# Fitting a minibinder to endoplasmic reticulum protein 29

This site on endoplasmic reticulum protein 29 from Perkinsus olseni posed a problem of mixed chemistry. Its helices and an adjoining loop carried methionines, leucines and a valine among many lysines, arginines and glutamates. A binder had to cover nonpolar surface while leaving the charged groups either a partner or access to water.

Target sequence: MTIEWKRWRVALQRLVQEYFSSDSSERRAELLKEVKASSDQYKEHDLAKFYPTILEKVSVKGEEYCAKELTRITSMLDKTKDSINEDKREEMRGKTQVLNVCKAAAEAASKSGDEL

Starting binder sequence: MTKEEKLKIAFKILDILEKIDLNGVSKYTILISNLASEEKRLKKEGKDSSATVRAKNEAIKEVKGFLKVEDKLKDIQEKIIKEIEQ

Backbone model:
């Protein structure tokens, strides 16, 4: 059944969206801890691990991190499609799904601030 | 170096980057967050925060060091993958 699968993705995606819509460093720090705790709750899902690490990178490298990393990983996937290491490639495809969530959340928050 | 060996190295670099993220970047990012909270609390209470600020700055320096290593590994990985297409 996919009900728990949908619930964990919705929970983590909402925390990412709230991270970018927050303008307080204290609230962002709280959200990082919440993302980590939620990720640990859903650790049996192989994509959950990417949510806290990606947001931690955003917190130190800046808002453009997810777009840049998505481009890099996507290029790697394209250039390595002859590889027999399908497990690693599947893991990287999963990371791009989380990076897309992150990039979309960052863009949505930027549009709200720049509407004028 | 063969195409297969280049692919093996490129994927190994992904494993190394993950270890640096978990054991370096993530660890010190959490520490920075906790020290920033402690700094704010001490200042609100009128207490000396200078030791906490120094510890926070050292943790920031550690994260920057790990990020520099990661950037070098990503550059190497990019070059290796470029050679696969050639």
């Amino acid at each position: 059944m996919t009900i728990e699968w949908k619930r964990w993705r919705v929970a983590l995606q909402r925390l990412v969206q709230e991270y970018f819509s927050s303008d307080s460093s204290e609230r962002r720090a709280e959200l990082l801890k919440e993302v980590k705790a939620s990720s640990d709750q859903y650790k049996e899902h192989d994509l959950a691990k990417f949510y806290p690490t990606i947001l931690e990178k955003v917190s130190v490298k800046g808002e453009e991190y997810c777009a840049k990393e998505l481009t890099r990983i996507t290029s790697m996937l394209d250039k390595t499609k002859d590889s027999i290491n399908e497990d690693k490639r599947e893991e990287m495809r999963g990371k791009t799904q989380v990076l897309n969530v992150c990039k979309a959340a960052a863009e949505a928050a930027s549009k709200s601030g720049d509407e004028l | 170096m063969t195409k297969e060996e280049k692919l093996k190295i490129a994927f190994k670099i992904l494993d190394i980057l993950e270890k640096i993220d978990l054991n370096g970047v993530s660890k010190y990012t959490i520490l920075i967050s906790n020290l920033a909270s402690e700094e704010k609390r001490l200042k609100k209470e009128g207490k000396d925060s200078s030791a906490t600020v120094r510890a926070k700055n050292e943790a920031i320096k550690e994260v920057k060091g790990f990020l520099k290593v990661e950037d070098k590994l990503k550059d190497i990985q990019e070059k290796i993958i470029k050679e696969i297409e050639q």

The 86-residue minibinder met the target with two helices. Each variant was made from the working design, meaning the best so far, and compared with it. All complexes were modelled, and all binding outcomes were predicted from them rather than measured.

## 1. F11K, V25I, S26N

With F11K, V25I and S26N adopted, the target was predicted to be held far more weakly. On the binder's first helix, F11 had rested against target T80, S83, N85, K88 and R89, whereas lysine reached only I84. Binder position 25 moved from target K57 to T53, and position 26 lost its hydrogen bond to target E56. Replacing a ring with a positive charge near basic residues was a plausible cause, though not isolated.

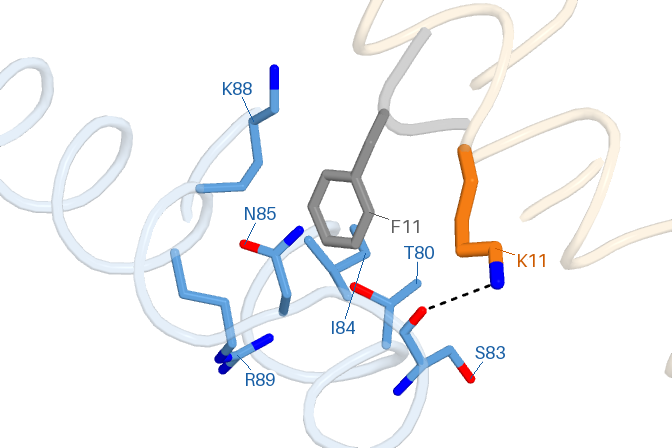
F11K near target T80, I84, K88 and R89, with the old side chain gray, the new one orange and target residues blue. Here and below, any dashes link polar atoms that lie close in one sampled model; the description keeps to bonds found in a majority of the models.

## 2. K3R, D15Q, S33G

The variant carrying K3R, D15Q and S33G was computed to be looser than the working design. These first-helix mutations removed salt bridges from binder K3 to target D82 and from binder D15 to target K88. Glycine also gave up a faint contact and may have weakened the helix. The starting design stayed in place.

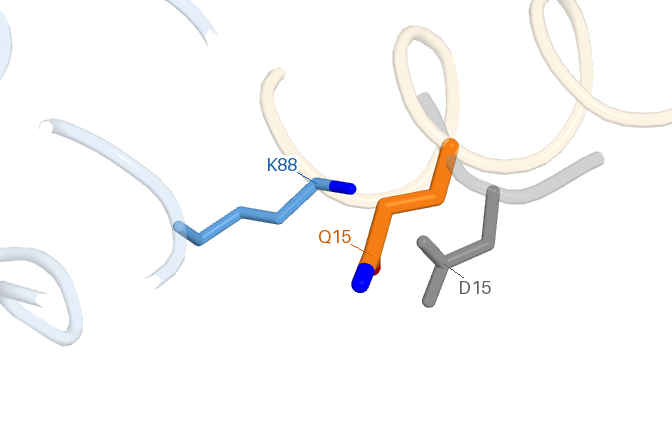
D15Q beside target K88.

## 3. D15Y, K40E, V63F

Together, D15Y, K40E and V63F pushed predicted binding sharply downward. Tyrosine lay against target K88 but could not pair with its charge. Binder position 40 lost contact with target E26, perhaps through repulsion between glutamates, while F63 on the second helix met target V60 as valine had. None was kept.

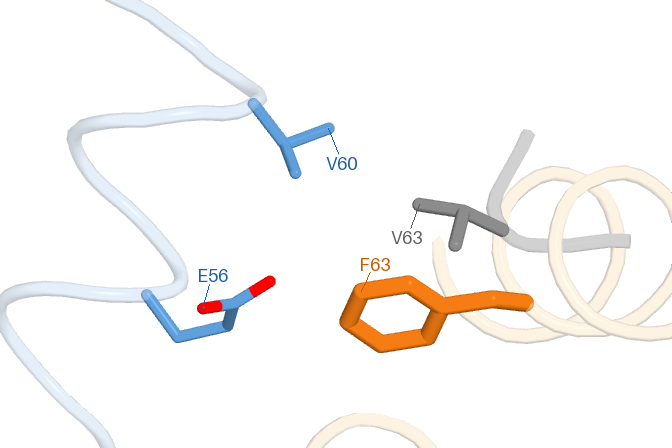
V63F near target E56 and V60.

## 4. I30H

When I30H was introduced, the modelled complex was tighter. Isoleucine on the first helix had only grazed target E56. Histidine hydrogen-bonded to that glutamate and settled against target L32 and K36, suggesting that a polar ring suited this partly charged patch. I30H entered the working design.

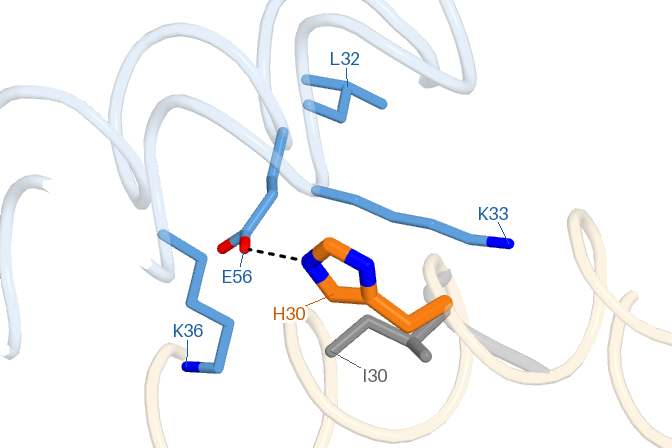
I30H among target L32, K33, K36 and E56.

## 5. L14N

L14N amounted to a downgrade in predicted binding and was set aside. The first-helix leucine had touched target M76, K88 and M92. Asparagine kept M76 and gained a hydrogen bond to target R72, which apparently did not repay the lost nonpolar contact.

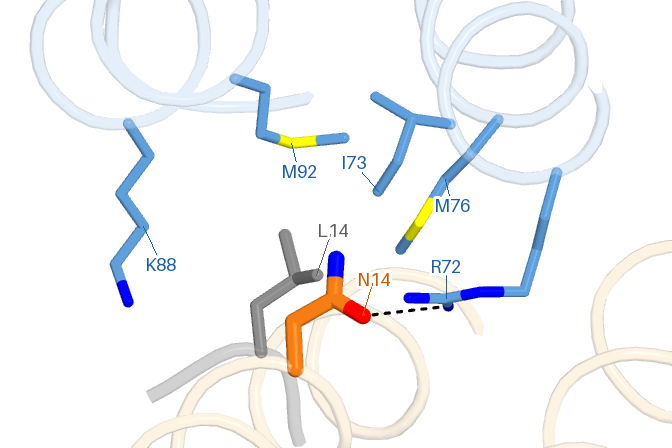
L14N near target R72, M76, K88 and M92.

## 6. L7A, F11W, L14N

With L7A, F11W and L14N applied, predicted binding went up. Tryptophan spread across target M76, L77, T80, I84, K88, R89 and M92 and hydrogen-bonded to T80. Binder A7 kept target T80 but released S83, and binder N14 again bonded to target R72. Since L14N alone had hurt, the gain probably depended on one or both of its companions, with the broad indole ring the likelier source. All three were carried forward.

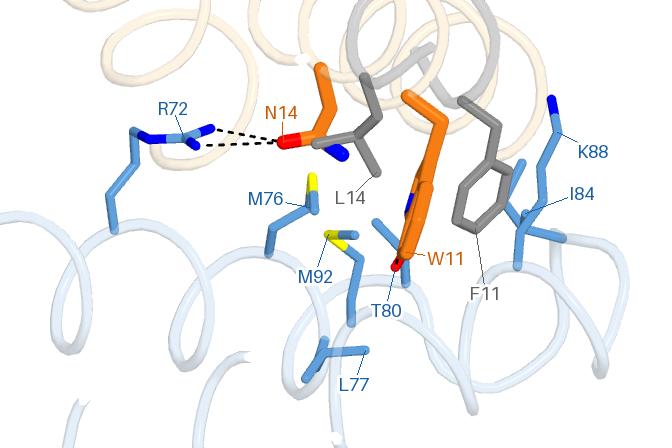
F11W and L14N among target R72, M76, L77, T80, I84, K88 and M92.

## 7. W11M

Adopting W11M was expected to weaken the hold on the target. Methionine still reached target M76, I84, K88 and M92, but lost L77, R89 and T80, including the hydrogen bond. A flexible nonpolar chain seemed a poor substitute for a rigid ring with a hydrogen-bond donor, and W11 stayed.

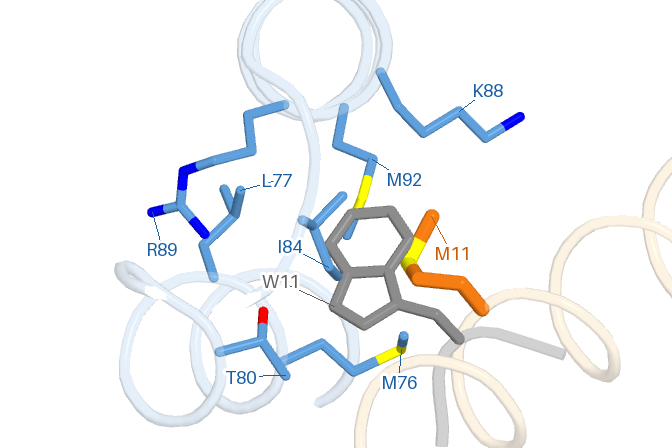
W11M near target M76, L77, T80, I84 and M92.

## 8. N34D

The N34D variant was computed to be on par with the working design. Binder N34, on the first helix, had no stable partner at this stage, and aspartate formed a salt bridge with target K33. The cost of drawing both charges out of water may have cancelled their attraction. N34 was retained.

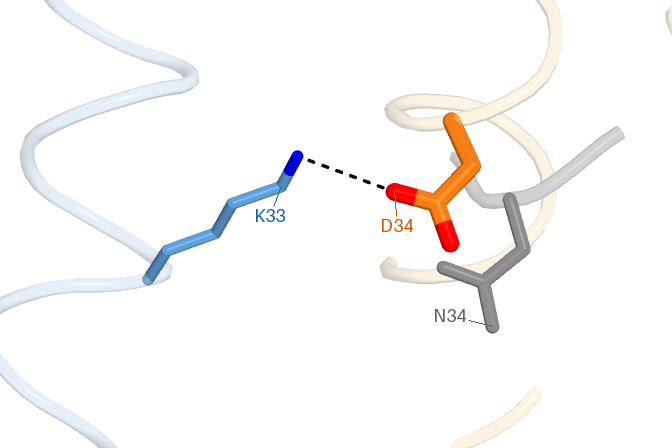
N34D beside target K33.

## 9. A7L, D15N, D21E

A7L, D15N and D21E drove predicted binding steeply downward and were discarded. Leucine touched target T80 just as alanine had. Binder N15 lost the salt bridge to target K88, and the longer E21 kept a bridge to target K95 but lost the one to K57. Poorer charge pairing along the first helix may have contributed, though no single mutation could be blamed.

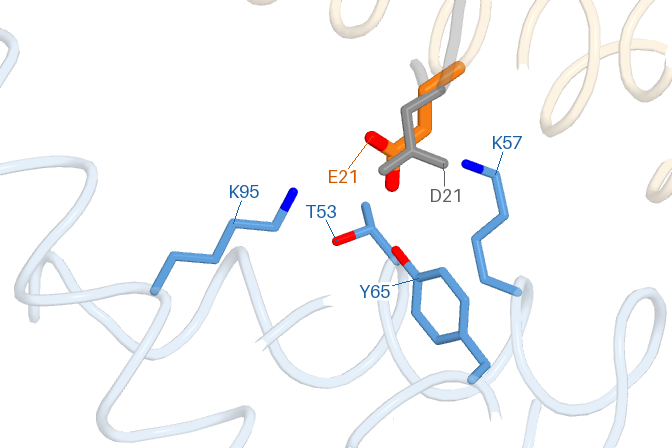
D21E near target T53, K57, Y65 and K95.

## 10. S37F

When S37F was introduced, the modelled complex was about as tight as before. Serine and phenylalanine at this first-helix position both merely brushed target K33, so the ring apparently found little to cover. Serine stayed.

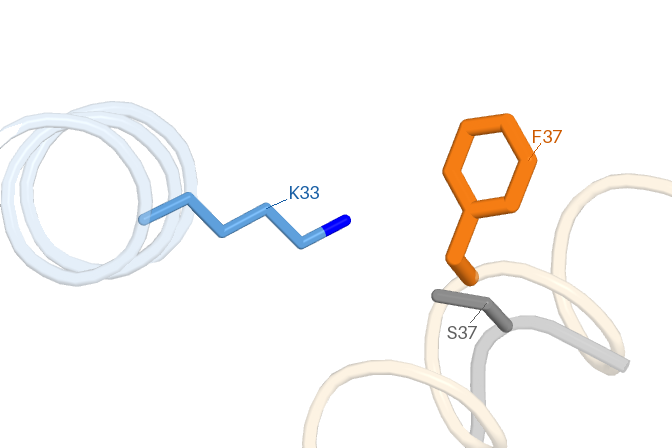
S37F beside target K33.

## 11. W11I

W11I was a step down in predicted binding. Isoleucine touched only target T80 and I84, giving up the hydrogen bond and the reach to residues such as target M76 and M92. As with methionine, nonpolar character alone seemed insufficient, and tryptophan was kept.

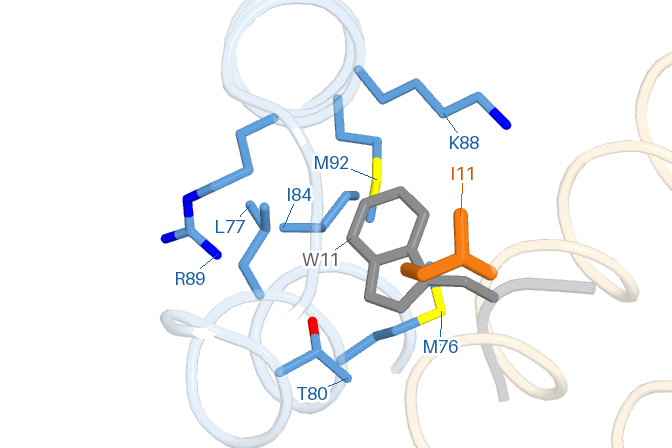
W11I near target M76, T80, I84 and M92.

## 12. N14Y, L17F, H30N

Once N14Y, L17F and H30N were applied, predicted binding went down. Tyrosine hydrogen-bonded to target E69 and K95 and lay against R72, I73, M76 and M92. Binder F17 only skimmed the surface, and position 30 traded target K36 for a hydrogen bond to E56. Meanwhile binder W11 lost target R89, and binder E18 no longer rested on target M92 and K95. Tyrosine may have won its contacts at its neighbours' expense. The set was dropped.

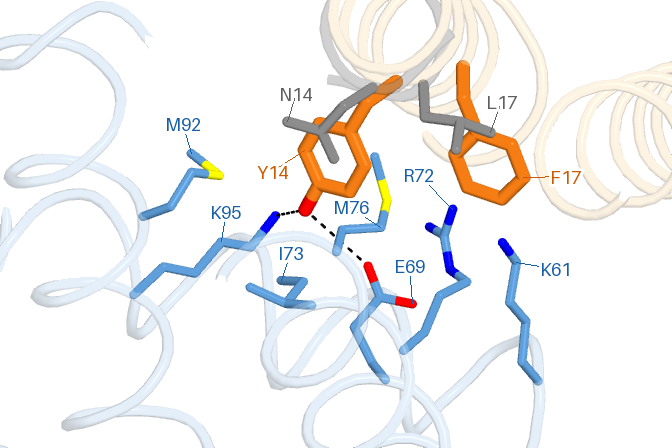
N14Y and L17F near target K61, E69, R72, M76 and K95.

## 13. L22N, G24P, I81L

With L22N, G24P and I81L adopted, the target was predicted to be held more tightly. On the first helix, asparagine turned a glancing contact with target T53 into a hydrogen bond. Proline, like the glycine before it, made no lasting target contact but may have stiffened the backbone. On the second helix, L81 kept isoleucine's contacts with target M76 and K79. Binder T29 also gained target V60. The credit could not be divided, and all three joined the working design.

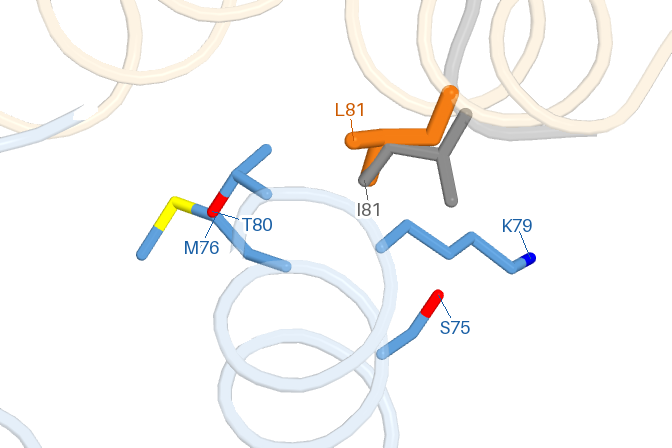
I81L near target S75, M76, K79 and T80.

## 14. K3A, D15L, N22Q

The variant with K3A, D15L and N22Q was computed to bind about as well as the working design and was not kept. Binder position 3 was already out of contact, but L15 lost the salt bridge to target K88 and Q22 lost the hydrogen bond to target T53. The contacts did not explain the tie, which cautioned against treating either bond as essential.

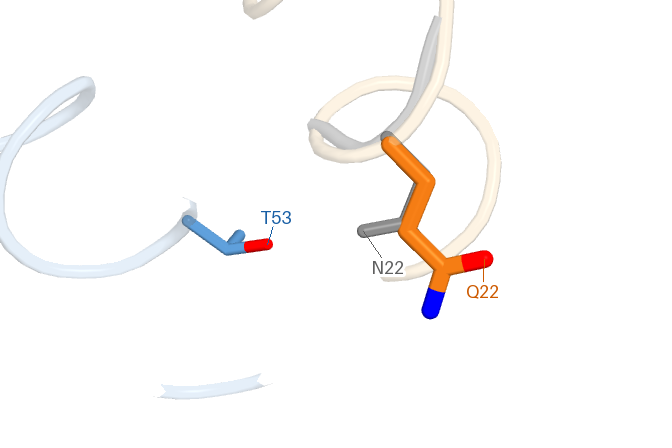
N22Q beside target T53.

## 15. L17I, T29V, V63L

L17I, T29V and V63L moved predicted binding essentially nowhere. Binder I17 made firmer contact with target R72, binder V29 kept target E56 but lost V60, and binder L63 still met that valine. These modest exchanges may have balanced, and the working design stood.

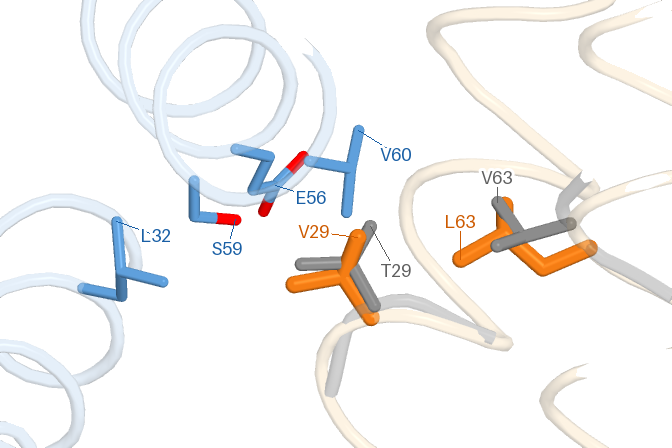
T29V and V63L near target L32, E56, S59 and V60.

## 16. E85Q

When E85Q was introduced, the modelled complex was little different in strength. Glutamine, near the end of the second helix, still leaned on target K79 but lost the salt bridge, suggesting that this charge pair added little. E85 remained.

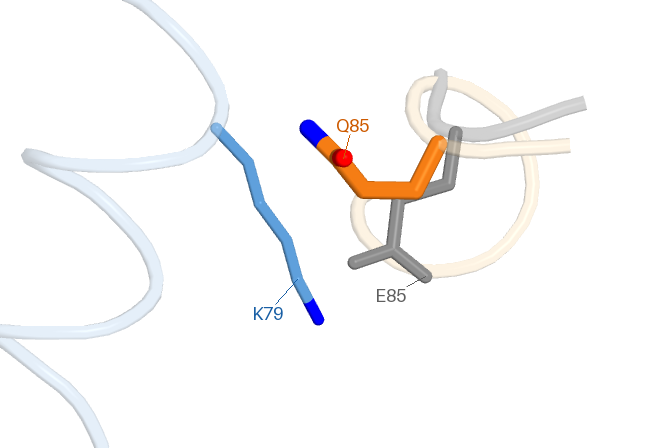
E85Q beside target K79.

## 17. E18F

E18F was a neutral mutation for predicted binding. The first-helix glutamate had touched target M92 and bridged to K95, while sitting near the like charge of target E69. Phenylalanine instead met target K49, F50 and T53, and binder D15 lost its bridge to target K88. Gains and losses apparently cancelled, and E18 stayed.

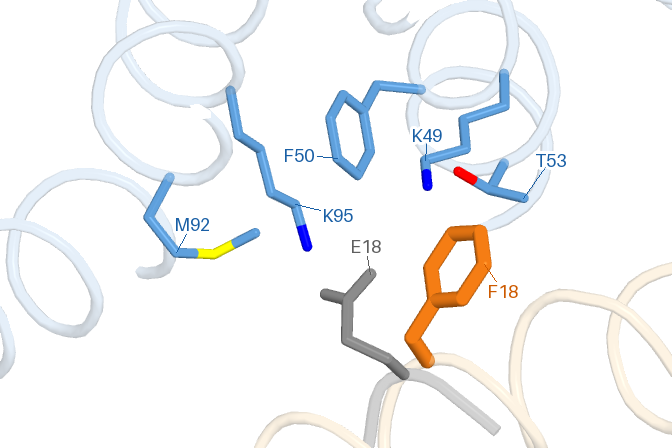
E18F among target K49, F50, T53, M92 and K95.

## 18. A7E, L17M, L67Y

With A7E, L17M and L67Y applied, predicted binding fell. Binder E7 added a hydrogen bond to the backbone of target K81, binder M17 still only grazed target R72, and Y67 on the second helix added target K57 to V60 and K61. However, binder W11 lost target I84, and target K88 switched from binder D15 to E18. Disturbance around the tryptophan was one possible cause. None was kept.

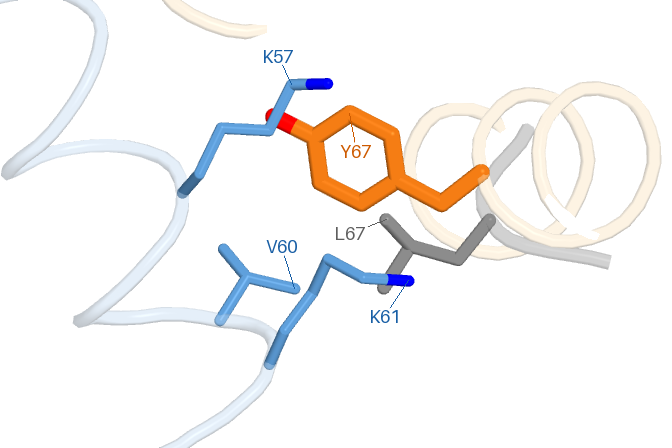
L67Y near target K57, V60 and K61.

## The final design

The best design was variant 13, which carried L7A, F11W, L14N, L22N, G24P, I30H and I81L. It was predicted to bind far better than the start, and its interface was modelled with confidence.

Final binder sequence: MTKEEKAKIAWKINDILEKIDNNPVSKYTHLISNLASEEKRLKKEGKDSSATVRAKNEAIKEVKGFLKVEDKLKDIQEKILKEIEQ

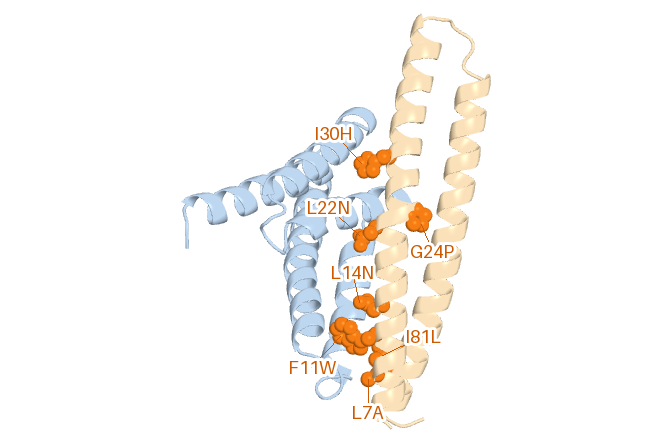
The whole final complex, with the target pale blue, the binder pale orange and side chains that differ from the start as orange spheres.

## What this target wants from a binder

The predictions most clearly favored tryptophan at binder position 11, spanning target M76, L77, I84 and M92 and hydrogen-bonding to T80. They also favored histidine over isoleucine at binder position 30, against target L32, K36 and E56. Single mutations supported both preferences. Binder A7, N14, N22, P24 and L81 succeeded only in groups, and N14 was unfavorable when introduced alone.

Around these anchors, the favored design placed nonpolar binder V63 and L67 on target V60, and binder L81 on target M76. Acidic binder D21, E70 and D71 paired with target K57 or K61, although none was tested alone. Adding a salt bridge at binder position 34 or removing one at 85 made little predicted difference, and the bridge from binder D15 could be lost in some settings without evident cost.

The predictions argued against smaller side chains at position 11 and, less directly, against a positive charge there. They gave no reward for added bulk at binder position 37, and they disfavored variants that gained contacts elsewhere while the tryptophan lost some of its own.